Researcher: The surface this nanobody covers on a CdiI immunity protein domain-containing protein from Sphingobacteriaceae combines a hydrophobic helix face, a strand and some charged loops.

The target: MITIFYEHGNIDVSIWTDRLGALFLKYRTVEEAEAEFPRLVDDKKTAEGKVAIDEYIDGLEQFVKNWYEDRCDKYEFDTDQ

The starting nanobody: QVQLVESGGGLVQAGGSLRLSCAASGFTYGVWRMEWYRQAPGKEREGVAGIFNIGHGTRYADSVKGRFTISRDNAKNTVYLQMNSLKPEDTAVYYCNVRILILGEGSPSYWGQGTQVTVSA

This is the structural model for those sequences.
């Protein structure tokens, strides 16, 4: 479950939620009036600040893209993973 | 700790059906995929079916299309493989694999222990 905690006046949260929605991901947003920075929580892991959140969503987008664009015929065994 | 437990294997006559389960625990991540693989004695392990936990992403090996159906129950973190019209050639150990996008750790994968499926003529 992805939860984005954001500070009052944050202008990035709608951009992040649009990106998550485009991936068909479930998410929650929670305003924390006294927070200085946004954070994204996924399970027990946290991305703190805009840069870390942007990088995490970039990774999600790439992971989804790889699933749909994977050339494969690769229902063969992933070796040594 | 991520753990996968396969179940539902067994002995069945040709033309019969089995339903495999892969129960996952130790994660609640937003993005993951699960895949069933199988390995018969003396053969390479091969992919059978895969499912993504978002949207409608499913995949099947050509040898099982129309006979096998992969599905998931997100509430239980469990993936199912419904195997119909089984043939002796489907005899193998069936493994589940999950690949999870973990924040700060990339996209590691985890394997279950396998469950034996034996299809008699």
């Amino acid at each position: 479950m992805i939860t984005i905690f954001y500070e009052h006046g944050n202008i990035d949260v709608s951009i992040w939620t649009d990106r998550l929605g485009a991936l068909f991901l479930k998410y929650r947003t929670v305003e924390e009036a006294e927070a200085e920075f946004p954070r994204l929580v996924d399970d027990k892991k946290t991305a703190e600040g805009k840069v870390a959140i942007d990088e995490y969503i970039d990774g999600l987008e790439q992971f989804v893209k790889n699933w749909y664009e994977d050339r494969c015929d690769k229902y063969e065994f992933d070796t040594d993973q | 700790q991520v753990q996968l437990v396969e179940s539902g294997g067994g002995l069945v006559q040709a033309g019969g059906s089995l339903r495999l389960s892969c129960a996952a625990s130790g994660f609640t991540y937003g993005v993951w995929r699960m895949e069933w693989y199988r390995q018969a004695p003396g053969k390479e392990r091969e992919g059978v079916a895969g499912i993504f936990n978002i949207g409608h992403g499913t995949r099947y090996a050509d040898s099982v299309k129309g006979r096998f159906t992969i599905s998931r129950d997100n509430a239980k973190n469990t993936v199912y493989l419904q195997m119909n019209s089984l043939k002796p050639e489907d005899t193998a150990v069936y493994y589940c694999n999950v690949r999870i996008l973990i924040l700060g750790e990339g996209s590691p994968s985890y394997w279950g222990q396998g469950t034996q499926v034996t299809v008699s003529a």

Modeller: All structures and outcomes here are computed, from comparisons of predicted interfaces, and none is measured. Numbering is sequential along each chain, not an antibody scheme. Changed residues are the binder's, and those they touch are the target's.

Researcher: The first round is Gly50Leu/Phe52Leu, in CDR2. Gly50 grazes Trp67 and Tyr75; Phe52 packs against Phe63, Val64, Trp67 and Tyr68. True or false: binding weakens.

Modeller: True, it is predicted to be far weaker, with no reliable pose. Crowding at 50 or losing the ring at 52 could be responsible.

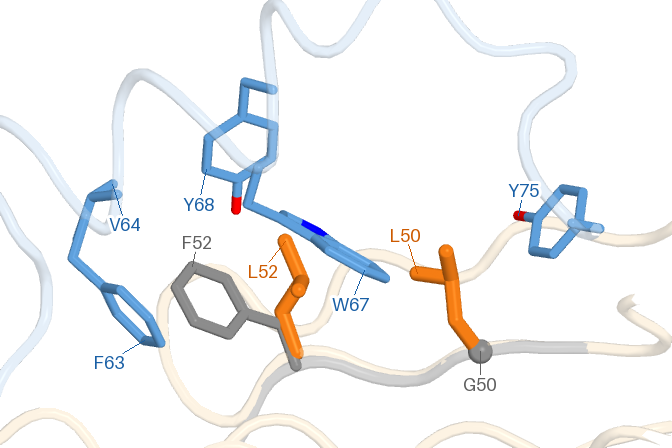
Gly50Leu/Phe52Leu overlaid on the earlier pose near Phe63 and Trp67, with old side chains gray, new ones orange and target residues blue. Throughout, dashed lines are the polar contacts of just the one model drawn; the text goes by what most predictions agree on, which may be fewer bonds.

Researcher: Should Gly47Ile/Leu101His be kept? Framework Gly47 brushes Tyr75 and Phe77, and CDR3's Leu101 rests on Leu60 and Phe63.

Modeller: Yes, predicted binding improves, making this the current lead. Ile47 meets Cys72, and His101 adds Tyr56 and Gly59. Binder His56 gains hydrogen bonds to Trp67 and Tyr68, while binder Tyr37 loses Phe77. Broader helix coverage may help, but the changes aren't tested separately.

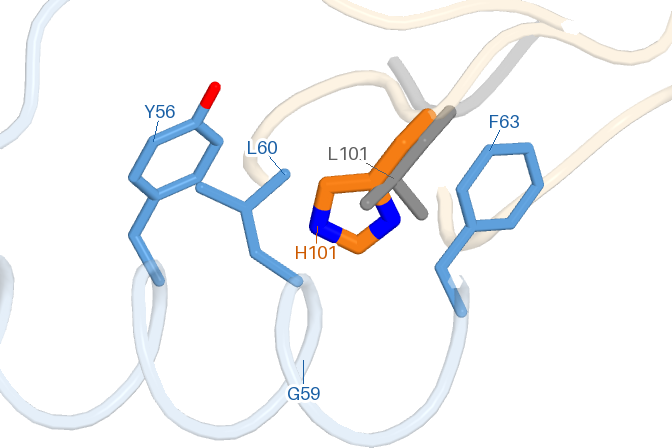
Leu101His beside Tyr56, Gly59, Leu60 and Phe63.

Researcher: CDR1's Tyr29 lies against Asp42, Asp43 and Lys45; Leu103 against Lys45, Thr46, Ala47 and Tyr56. Does Tyr29Gly/Leu103Asp fall short of the current lead?

Modeller: Yes, far short in the prediction, with no trustworthy pose. Both changes probably remove packing, and aspartate would be costly to bury.

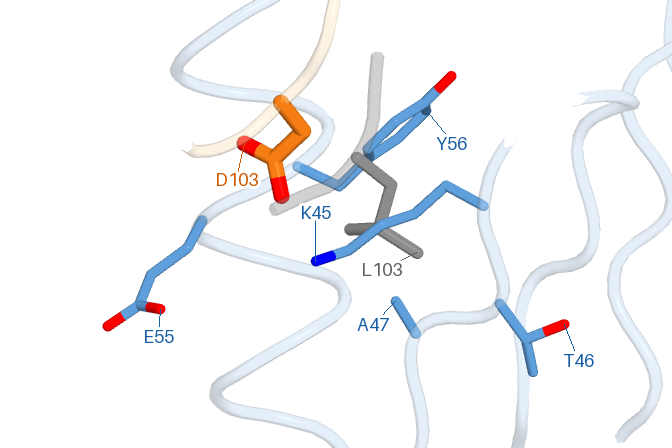
Leu103Asp near Lys45, Ala47 and Tyr56.

Researcher: Tyr29 also makes a backbone hydrogen bond to Asp43, and Gly50 just reaches Trp67. Does Tyr29Phe/Gly50Leu weaken binding?

Modeller: Yes, predicted binding falls sharply, and the pose is uncertain. Gly50Leu features in both this setback and the first, suggesting limited room there.

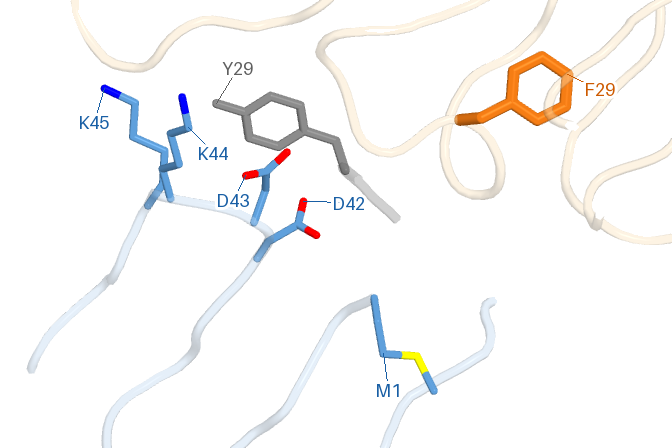
Tyr29Phe overlaid on the earlier pose near Asp42, Asp43 and Lys45.

Researcher: Is Phe27Trp/Glu105Leu worth taking forward? Phe27 skims Asp43, and Glu105 forms a salt bridge with Lys45.

Modeller: No, it is predicted to undermine binding. Trp27 still only skims Asp43, Leu105 finds no steady partner, and binder His56 loses its new contacts. The missing charge pair is a plausible cause.

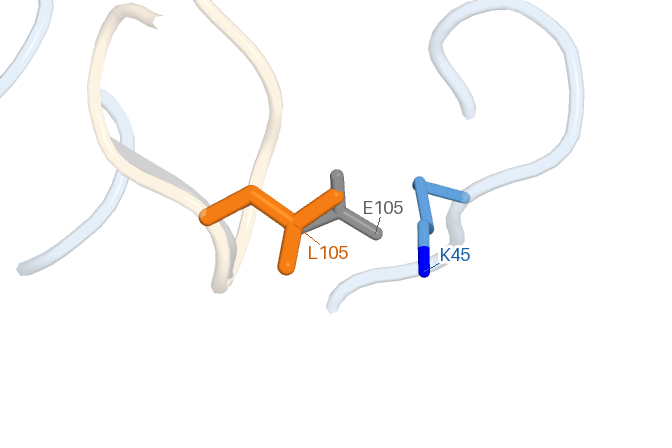
Glu105Leu beside Lys45.

Researcher: Val31 sits on Leu25, Leu60 and Phe63, Ile51 grazes Trp67, and Leu103 covers the patch around Ala47. True or false: Val31Ile/Ile51Val/Leu103Glu binds less well than the current lead.

Modeller: True, much less well as modelled, without a dependable pose. An acid at 103 is again suspect, though Ile31 could also crowd its site.

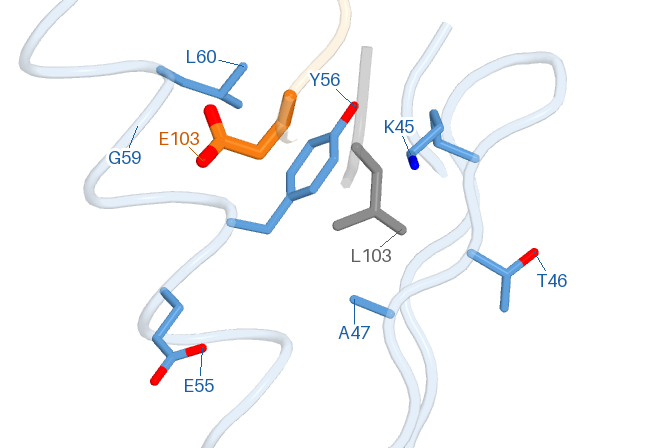
Leu103Glu near Lys45, Ala47 and Tyr56.

Researcher: Arg99 leans on Phe63, and His101 spans Tyr56, Gly59, Leu60 and Phe63. Does Arg99Trp/His101Asn make a weaker binder?

Modeller: A far weaker one, by prediction, with no credible pose. Tryptophan may be too bulky, or asparagine too small to cover the helix.

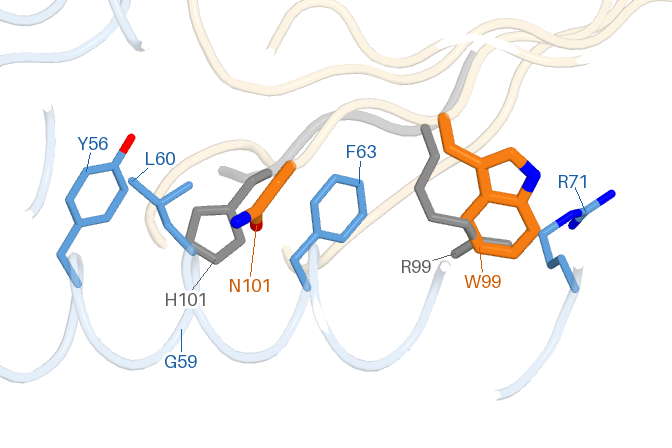
Arg99Trp/His101Asn near Tyr56, Leu60 and Phe63.

Researcher: Should Val31Ile/Gly55Tyr go in? Val31 has its three hydrophobic partners, while Gly55 hardly reaches Phe24.

Modeller: No, expected binding drops steeply and no pose is convincing. Both designs containing Ile31 fare badly, hinting at a snug site, but replacing a loop glycine could also matter.

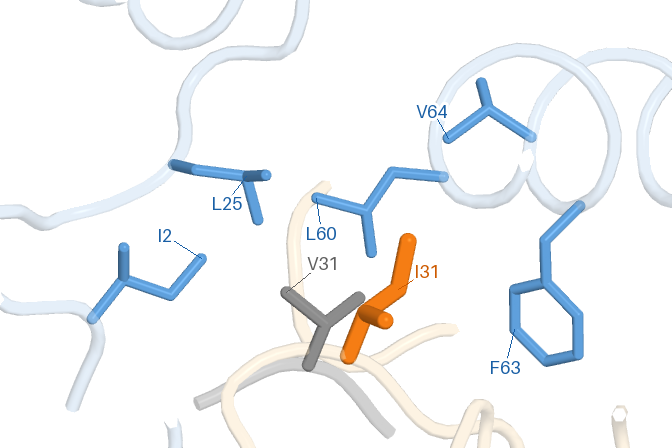
Val31Ile among Leu25, Leu60 and Phe63.

Researcher: Next is Val48Phe/Ile51Gly/Leu103Ile. Framework Val48 has no steady target contact, Ile51 brushes Trp67, and Leu103 touches Lys45, Thr46, Ala47 and Tyr56. Does it trail the current lead?

Modeller: No, it is predicted to bind far better and becomes the current lead. Ile103 adds Leu40 and Asp42, while Phe48 and Gly51 make little or no contact. The pose shifts: binder Arg59 gains Tyr68, and binder Arg33 loses a salt bridge to Asp70. Isoleucine may fit the strand better, or the other changes may reposition the loops.

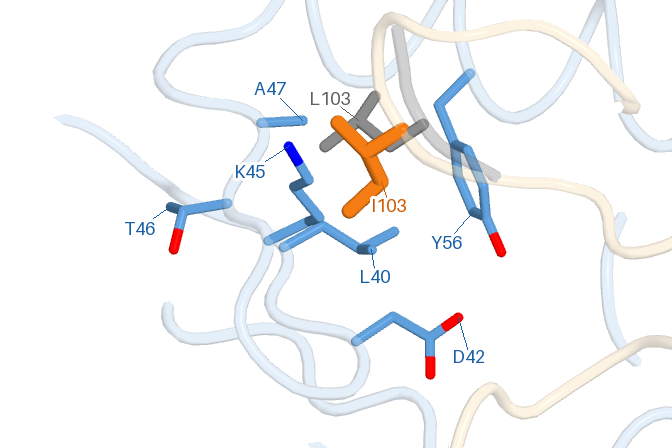
Leu103Ile among Leu40, Asp42, Ala47 and Tyr56.

Researcher: Gly30's backbone hydrogen-bonds to Asp42, and Glu105 pairs with Lys45. True or false: Gly30Met/Glu105Trp weakens binding.

Modeller: True, in the prediction. Met30 keeps that bond and adds Ile2, Leu25 and Lys26, but binder Thr28 loses its backbone bond to Met1. Trp105 merely packs against Lys45. The added bulk apparently cannot repay the lost polar interactions.

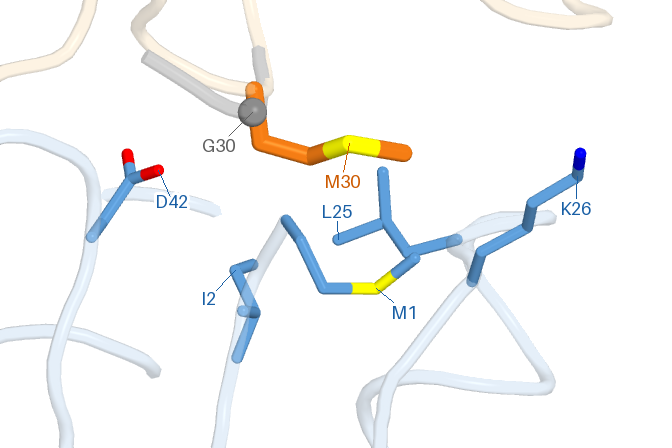
Gly30Met near Met1, Ile2, Leu25 and Asp42.

Researcher: Does Glu105Asp/Ser107His deserve a place? Glu105 has that salt bridge, and Ser107 touches Phe63.

Modeller: It's optional; predicted binding barely moves, so the current lead stays. Asp105 preserves the bridge, suggesting charge matters more than length. His107 adds a hydrogen bond to Gly59's backbone, but binder Ile54 loses Leu25 and binder Ile103 loses Asp42.

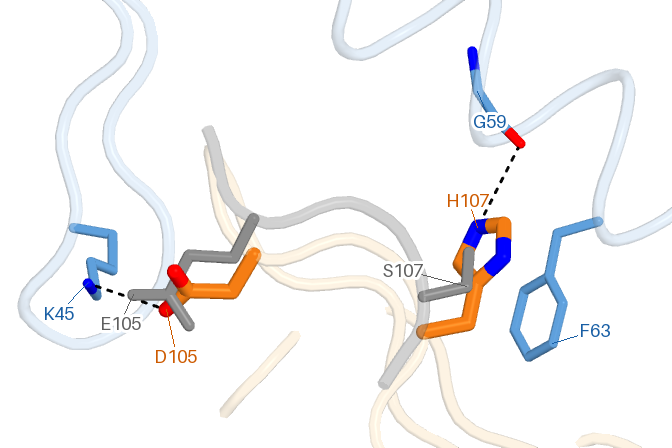
Glu105Asp/Ser107His with Lys45, Gly59 and Phe63.

Researcher: Tyr29 packs along Asp42, Asp43 and Lys45, and Gly30 bonds to Asp42. Does Tyr29Phe/Gly30His lose ground?

Modeller: Yes, a great deal, as computed. Phe29 keeps its partners, and His30 adds Met1, Ile2 and a bond to Lys26's backbone. Yet binder Thr28 again loses its bond to Met1, so a side chain at 30 may pry the backbones apart. Tyrosine's missing hydroxyl could contribute too.

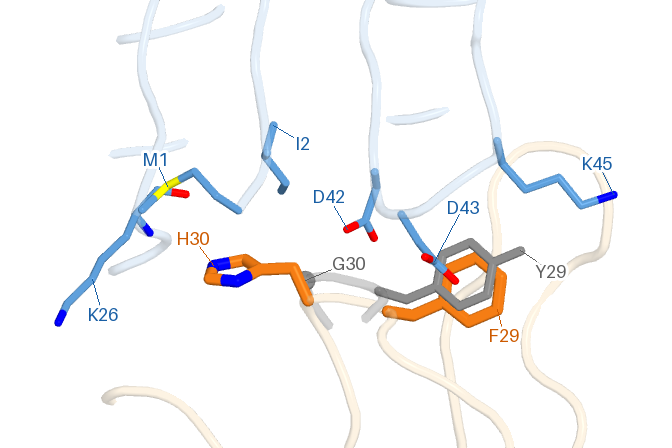
Tyr29Phe/Gly30His near Met1, Lys26 and Asp42.

Researcher: His101 covers the helix and now hydrogen-bonds to Leu60's backbone; Ile102 rests on Lys45. Is His101Met/Ile102Phe weaker?

Modeller: Yes, predicted to be much weaker, with a shifted pose. Met101 gives up Tyr56 and the hydrogen bond, and Phe102 only grazes Lys45 and Tyr56. Hydrophobicity alone seems insufficient here.

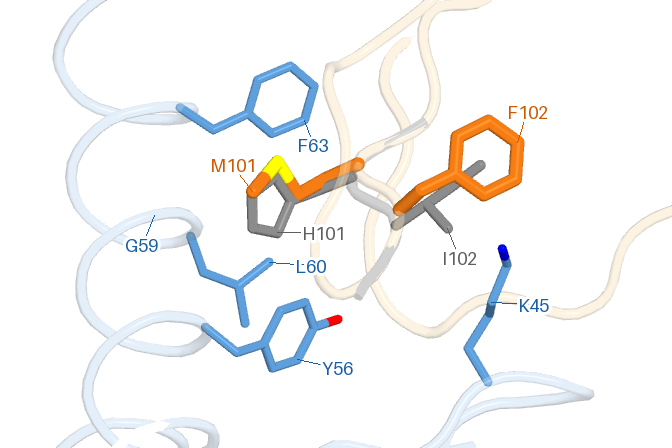
His101Met/Ile102Phe near Lys45, Tyr56 and Leu60.

Researcher: Should Gly50Ser/Ser107Gln be adopted? Gly50 scarcely meets Trp67, and Ser107 touches Phe63.

Modeller: Yes, it seems to boost predicted binding and becomes the current lead. Ser50 hydrogen-bonds to Trp67, while Gln107 stays on Phe63. A small polar group may fit where leucine would not, though the credit could be shared.

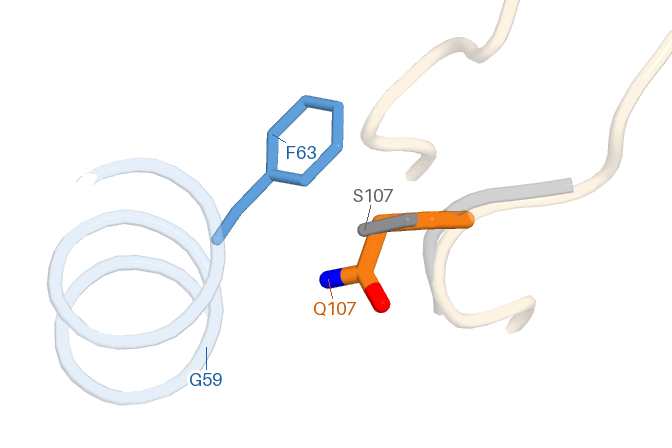
Ser107Gln beside Gly59 and Phe63.

Researcher: Phe52 lies on Phe63, Val64 and Trp67, and His101 bonds to the backbones of Tyr56 and Leu60. True or false: Phe52Asn/His101Leu no longer matches the current lead.

Modeller: True, modelled binding is far poorer and the pose is unreliable. The starting design docks with Leu101, so losing the ring at 52 more likely explains the uncertain pose.

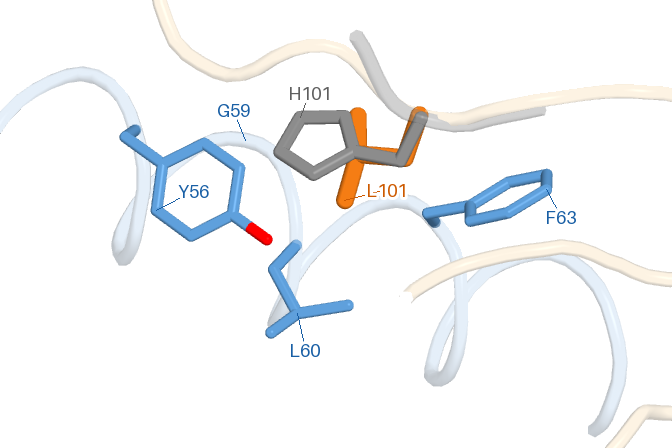
His101Leu overlaid on the earlier pose near Tyr56, Leu60 and Phe63.

Researcher: Gly51 grazes Trp67, and Gly55 grazes Phe24. Does Gly51Leu/Gly55Arg weaken binding?

Modeller: Yes, greatly, according to the prediction. Arg55 packs against Phe24, and Leu51 adds nothing. Binder Ser50 loses its bond to Trp67, binder His56 loses Phe24, and binder His101 loses its bond to Leu60. The glycines may allow a CDR2 shape that supports these contacts.

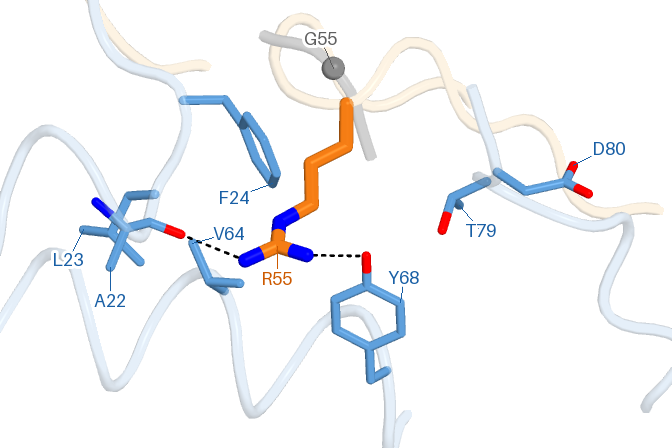
Gly55Arg near Phe24, Val64 and Tyr68.

Researcher: Which design is best overall?

Modeller: The one carrying Gly47Ile/Val48Phe/Gly50Ser/Ile51Gly/Leu101His/Leu103Ile/Ser107Gln. It is predicted to bind far better than the start, with a confidently modelled interface.

Its sequence: QVQLVESGGGLVQAGGSLRLSCAASGFTYGVWRMEWYRQAPGKEREIFASGFNIGHGTRYADSVKGRFTISRDNAKNTVYLQMNSLKPEDTAVYYCNVRIHIIGEGQPSYWGQGTQVTVSA

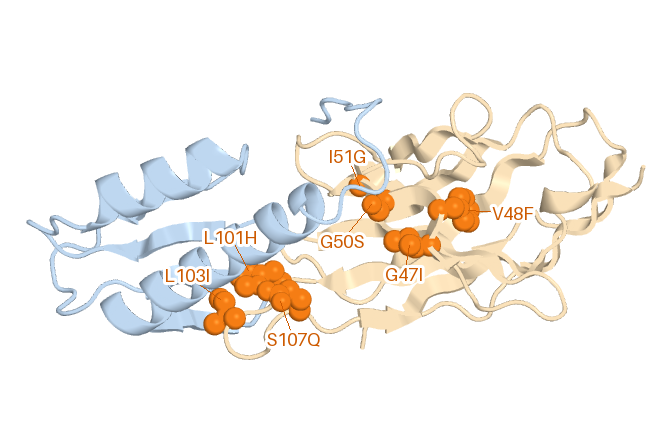
The final complex, with the target pale blue, the binder pale orange and changed side chains as orange spheres.

Researcher: What does this target want from a binder?

Modeller: On the helix face from Tyr56 to Tyr68, the predictions favor binder Val31, an aromatic Phe52, and His101, which both packs and hydrogen-bonds. A small hydrogen-bonding residue at binder position 50 suits the target's Trp67. Along the strand, they favor binder Tyr29, a branched hydrophobic Ile103, and an acid at 105 facing the target's Lys45. Glycines at binder positions 30, 51 and 55 seem worth keeping.

They disfavor acids at 103, hydrophobic replacements at 105, and extra bulk at 30, 31 or 55, as well as leucine at 50. Added contacts appear to be a poor trade when existing hydrogen bonds break. Because every round combines changes, each preference remains an inference.